Researcher: The target is uS19c, a protein of the chloroplast ribosome's small subunit, and its site is a patch of helix, strand and loop. The binder is an antibody Fv.

Target sequence: MTRSLKKGPFVADHLLKKIEDLNLKKEKKIIITWSRASTIVPTMIGHTIAVYNGQEHLPIYITDRMIGHKLGEFAPTRNFRGHTKSDKKSRR

Starting binder: VH: EVQLVQSGAEVKKPGSSVKVSCKASGYTFTRSFMHWVRQAPGQGLEWIGEILAYSGRAKYNQKFKDRATLTVDKSTSTAYMELSSLRSEDTAVYYCARTGTLGTVGSPDVWGQGTLVTVSS VL: DIQMTQSPSSVSASVGDRVTITCKASQSIGNYRAWYQQKPGKSPKLLIYKANNLQSGVPSRFSDSGSGTDFTLTISSLQPEDFATYFCQQDGRGRSTFGGGTKVEIK

What lies in that site?

Modeller: The target offers a strand from L58 to Y61, the charged D64, R65 and E73, and nonpolar surface at M66, F74 and P76. Binder residues carry HC or LC for heavy or light chain, and numbering runs sequentially along each chain, not by an antibody scheme. All the complexes here are computed, so every outcome is a prediction rather than a measurement.

Researcher: What does HC G103->F do to the starting design?

Modeller: The predicted effect is neutral. Glycine only grazes target Y61, and the much larger phenylalanine does no more. The template, meaning the best design so far, stays as it is.

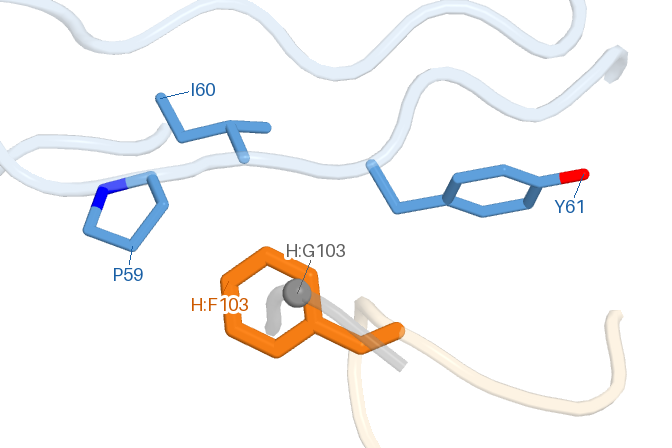
HC G103->F is shown with the old residue in gray, the new one in orange, and target P59, I60 and Y61 in blue. These views use one predicted model apiece and draw its polar contacts as dashes; some don't hold up in repeat predictions, and the text doesn't count them.

Researcher: And HC T28->V together with LC R93->G?

Modeller: The modelled interaction gets weaker, and both swaps are dropped. HC T28 has no lasting contact, while LC R93 rests against target D64. Removing a positive side chain beside that aspartate is a plausible cost, but the variant has no reliable pose and the two swaps cannot be judged separately.

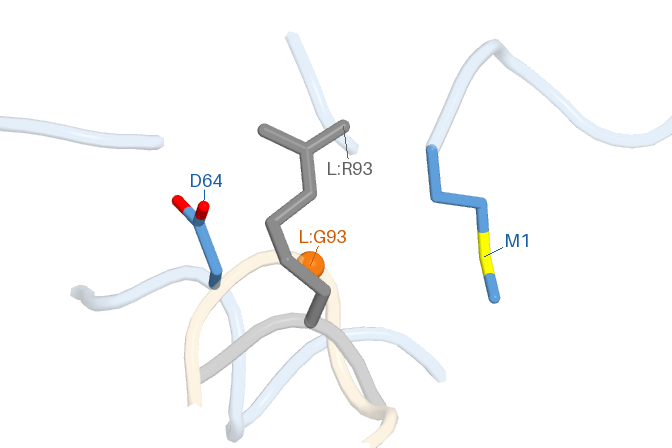
LC R93->G is shown with target M1 and D64.

Researcher: What about HC R57->M?

Modeller: Its predicted effect is negative, so arginine stays. HC R57 lies against target H69 and forms a salt bridge with target E73. The variant's placement is uncertain, but methionine offers length without charge, which suggests the salt bridge matters.

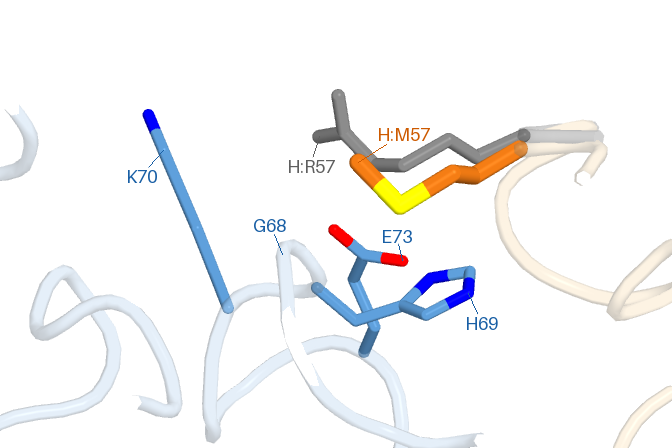
HC R57->M is overlaid on the template's pose near target H69 and E73.

Researcher: How does LC Y32->L fare?

Modeller: The modelled interaction is about as strong as before. Tyrosine sits against target T63, whereas leucine only brushes target D64. Elsewhere, HC R31 picks up contact with target L58. These changes may offset each other, and the template keeps tyrosine.

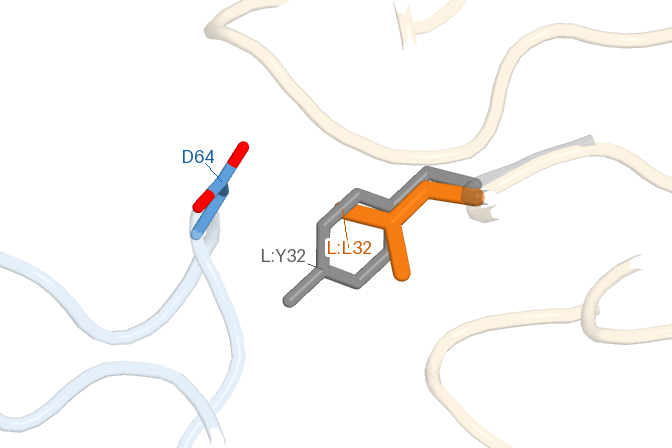
LC Y32->L appears beside target D64, with the old binder laid onto the new pose.

Researcher: What comes of HC V105->I?

Modeller: The prediction hardly moves, and valine remains. It leans on target Y61, while isoleucine makes only glancing contact with target Y61 and T63. The extra carbon seems to find nothing useful to fill.

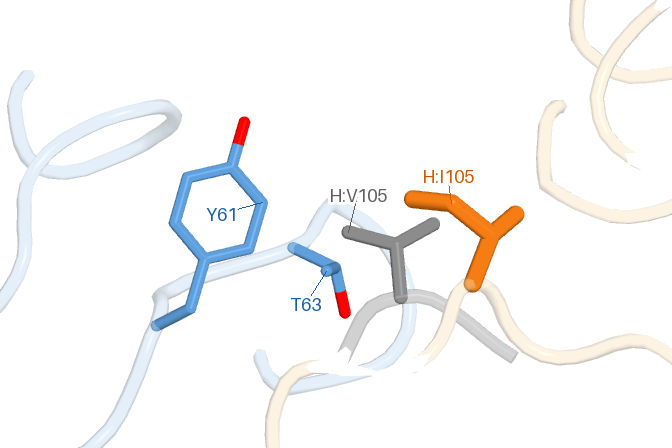
HC V105->I is shown with target Y61 and T63.

Researcher: And the round with HC R31->N?

Modeller: That weakens the modelled interaction and is not kept. Arginine lies against target P76, and its long chain can offer nonpolar surface to a proline ring. Asparagine may be too short for that, though there is no dependable pose to confirm it.

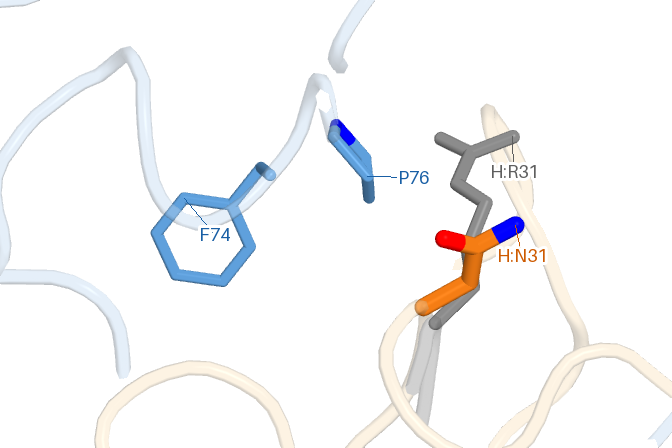
HC R31->N is shown with target F74 and P76.

Researcher: What happens with HC R57->N?

Modeller: The predicted effect is negative, and the template is unchanged. This variant cannot be placed with confidence either. Asparagine is polar but neutral, so like methionine it cannot replace the salt bridge to target E73. Together they suggest that this position needs arginine's charge, perhaps along with its reach across target H69.

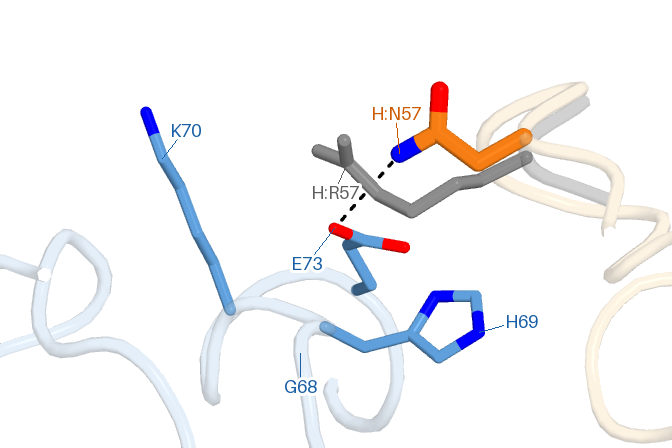
HC R57->N is shown with target G68, H69, K70 and E73.

Researcher: How about HC F33->L?

Modeller: The modelled interaction gets weaker, so phenylalanine stays. Its ring nestles among target R65, M66, H69 and F74. Leucine is also hydrophobic, yet gives no trustworthy pose. The inference is that this patch suits a broad, flat ring better than a smaller branched chain.

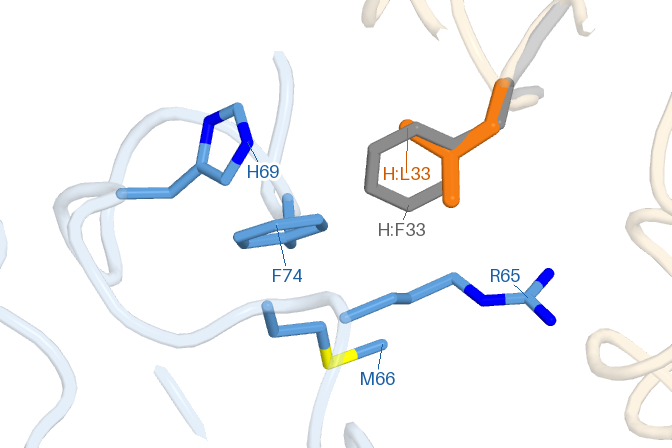
HC F33->L is overlaid on the template's pose among target R65, M66, H69 and F74.

Researcher: What does HC Y54->H give?

Modeller: A negative predicted effect, and the swap is discarded. Tyrosine covers target E73 and P76. Histidine may fit that surface poorly, but with its pose unresolved, the contacts do not establish why.

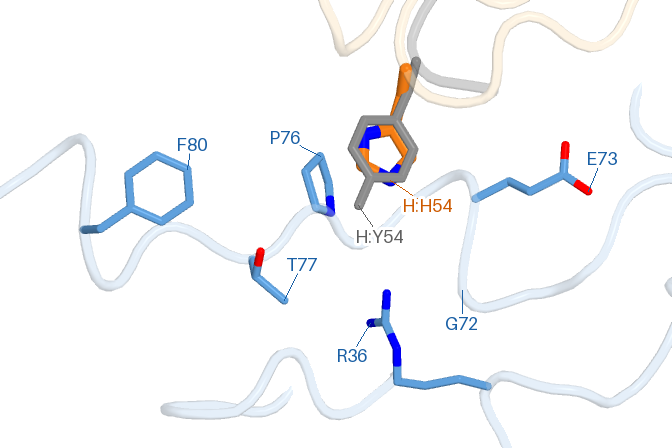
HC Y54->H is shown with target residues including E73, P76 and T77.

Researcher: And LC G92->Y?

Modeller: The modelled interaction gets stronger, and this becomes the template. Glycine skims target D64 and R65, and tyrosine merely skims D64. Elsewhere, HC R57 now presses against target E73, while HC V105 loses its contact with target Y61. Replacing a flexible glycine might steady the loop, but the direct contacts do not explain the gain.

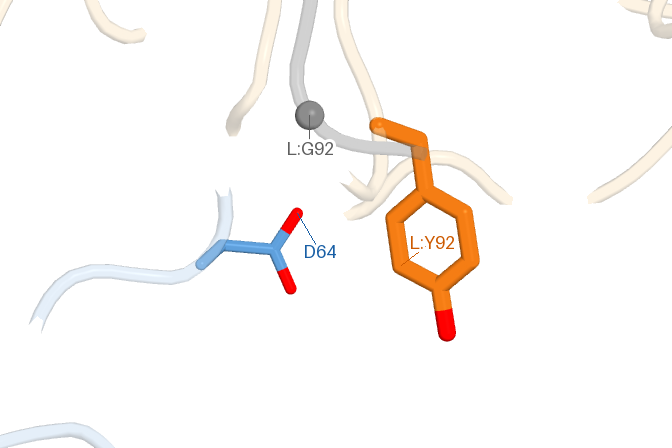
LC G92->Y appears beside target D64, with the old binder laid onto the new pose.

Researcher: On that template, what does HC Y54->N do?

Modeller: The predicted effect is roughly neutral, so tyrosine stays. Here it touches target E73 and P76 and hydrogen bonds to the backbone of target T77. Asparagine instead bonds to the backbone of target E73, which may make up for the lost contacts. A ring does not appear essential at this position.

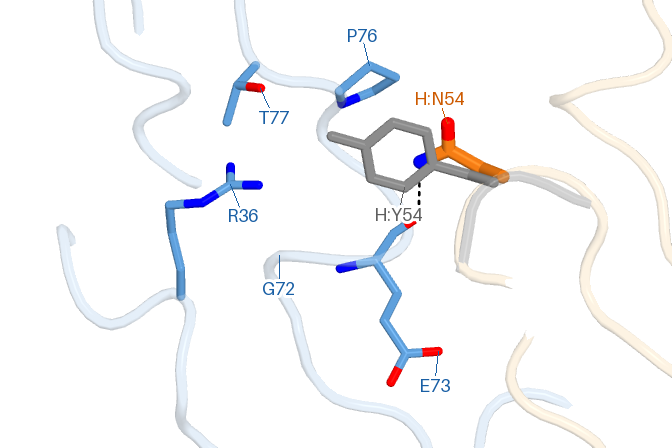
HC Y54->N is shown with target residues including E73, P76 and T77.

Researcher: What about HC L52->V combined with HC Y54->N?

Modeller: The predicted effect is positive, and both swaps enter the template. Valine touches target H69, E73 and F74, just as leucine does. Asparagine bonds to the target E73 backbone and now also rests on target E73 and P76. HC T30 gains contact with target P76, and HC R31 gains hydrogen bonds to the backbone of target P59 and F74. In exchange, HC F33 leaves target H69, and HC K59 loses its bond to the target I67 backbone.

Since HC Y54->N alone is neutral, valine makes the difference, either by itself or in partnership with asparagine. Its shorter side chain may let the neighbouring loops settle closer to the target.

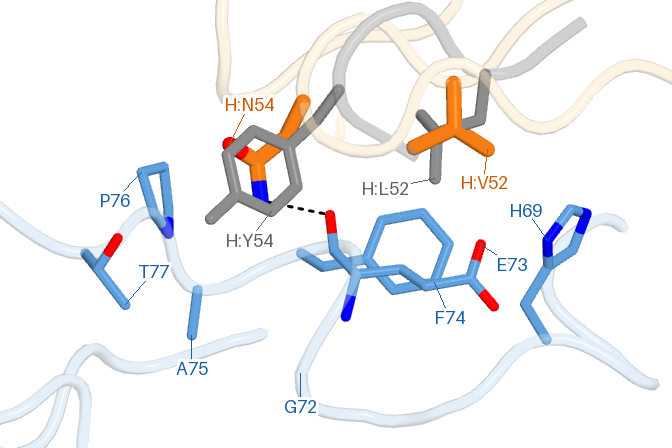
HC L52->V and HC Y54->N are shown with target residues including H69, E73, F74 and P76.

Researcher: How does HC T99->A with LC Y32->F turn out?

Modeller: The modelled interaction gets far weaker, and neither swap is kept. In the template, HC T99 contacts target R65 and LC Y32 contacts target D64. Each swap removes a hydroxyl from a residue beside a target charge, which could be costly. No convincing pose emerges, though, and the loss cannot be assigned to either one.

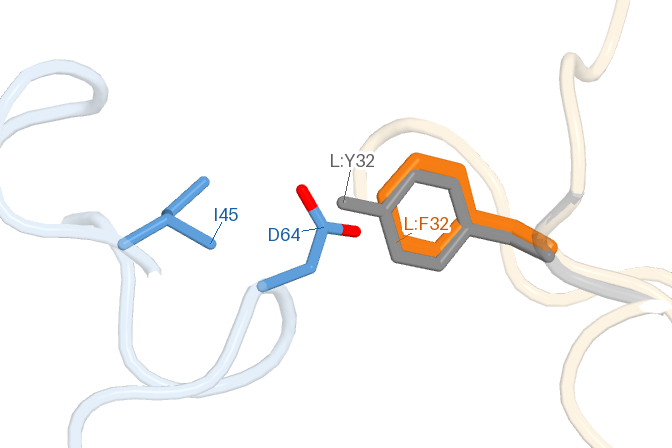
LC Y32->F is overlaid on the template's pose near target I45 and D64.

Researcher: And HC F33->K with LC D91->S?

Modeller: The predicted effect is strongly negative, so the template stands. HC F33 lies against target R65, M66 and F74, and LC D91 forms a salt bridge with that same R65. Lysine would bring a positive charge near the arginine just as serine removes a negative one. Either or both could be responsible, and the variant's pose is too uncertain to say more.

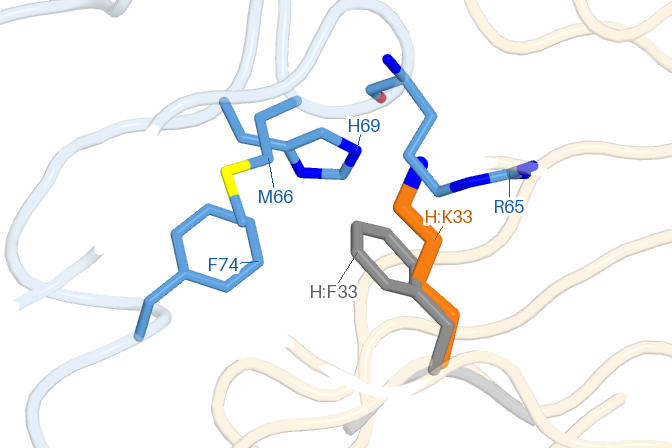
HC F33->K is overlaid on the template's pose among target R65, M66, H69 and F74.

Researcher: What does HC G106->T do?

Modeller: It strengthens the modelled interaction and is carried forward. The binder backbone at this position keeps its hydrogen bond to target R65, and the new side chain meets target T63. HC T101 also gains a backbone-to-backbone hydrogen bond with target Y61. Threonine probably fills a small gap and may help hold the loop against the target's strand.

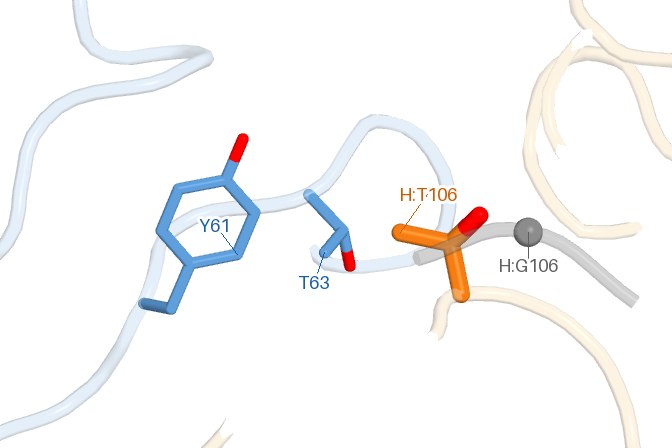
HC G106->T is shown with target Y61 and T63.

Researcher: Which design is best overall?

Modeller: The one carrying HC L52->V, HC Y54->N, HC G106->T and LC G92->Y. Its modelled interaction is far stronger than the starting design's, and its interface is predicted with confidence.

Final binder: VH: EVQLVQSGAEVKKPGSSVKVSCKASGYTFTRSFMHWVRQAPGQGLEWIGEIVANSGRAKYNQKFKDRATLTVDKSTSTAYMELSSLRSEDTAVYYCARTGTLGTVTSPDVWGQGTLVTVSS VL: DIQMTQSPSSVSASVGDRVTITCKASQSIGNYRAWYQQKPGKSPKLLIYKANNLQSGVPSRFSDSGSGTDFTLTISSLQPEDFATYFCQQDYRGRSTFGGGTKVEIK

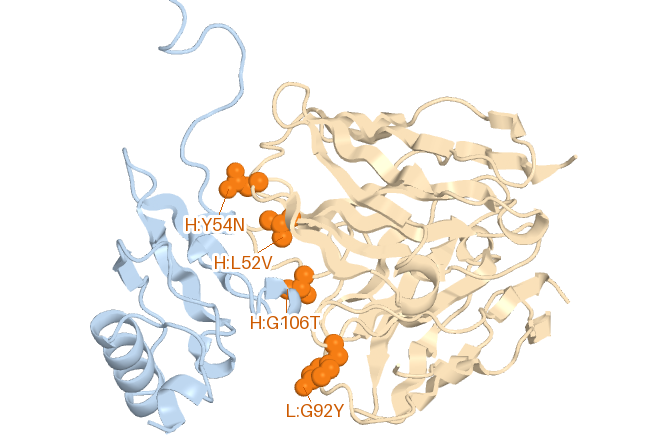
The whole final complex shows the target in pale blue and the binder in pale orange, with side chains that differ from the start as orange spheres.

Researcher: So what does this target want from a binder?

Modeller: The predictions favor complementary charges around an aromatic centre. HC R57 pairs with target E73, HC E50 and LC D91 with target R65, and LC R93 with target D64. The ring of HC F33 sits against target R65, M66 and F74, while the long arginine at HC 31 reaches target L58, P76 and nearby backbone.

Around these, they favor compact side chains: a small hydrophobic valine at HC 52 together with a hydrogen-bonding asparagine at HC 54, and threonine at HC 106 beside target T63. Tyrosine is preferred to glycine at LC 92, for reasons that remain unclear.

Extra hydrophobic bulk at HC 103 or HC 105 brings no predicted benefit. The predictions argue against a neutral residue at HC 57, a short one at HC 31, histidine at HC 54 and losing the ring at HC 33. With less certainty, because those swaps come in pairs, they also argue against stripping charges or hydroxyls from the binder residues around target D64 and R65.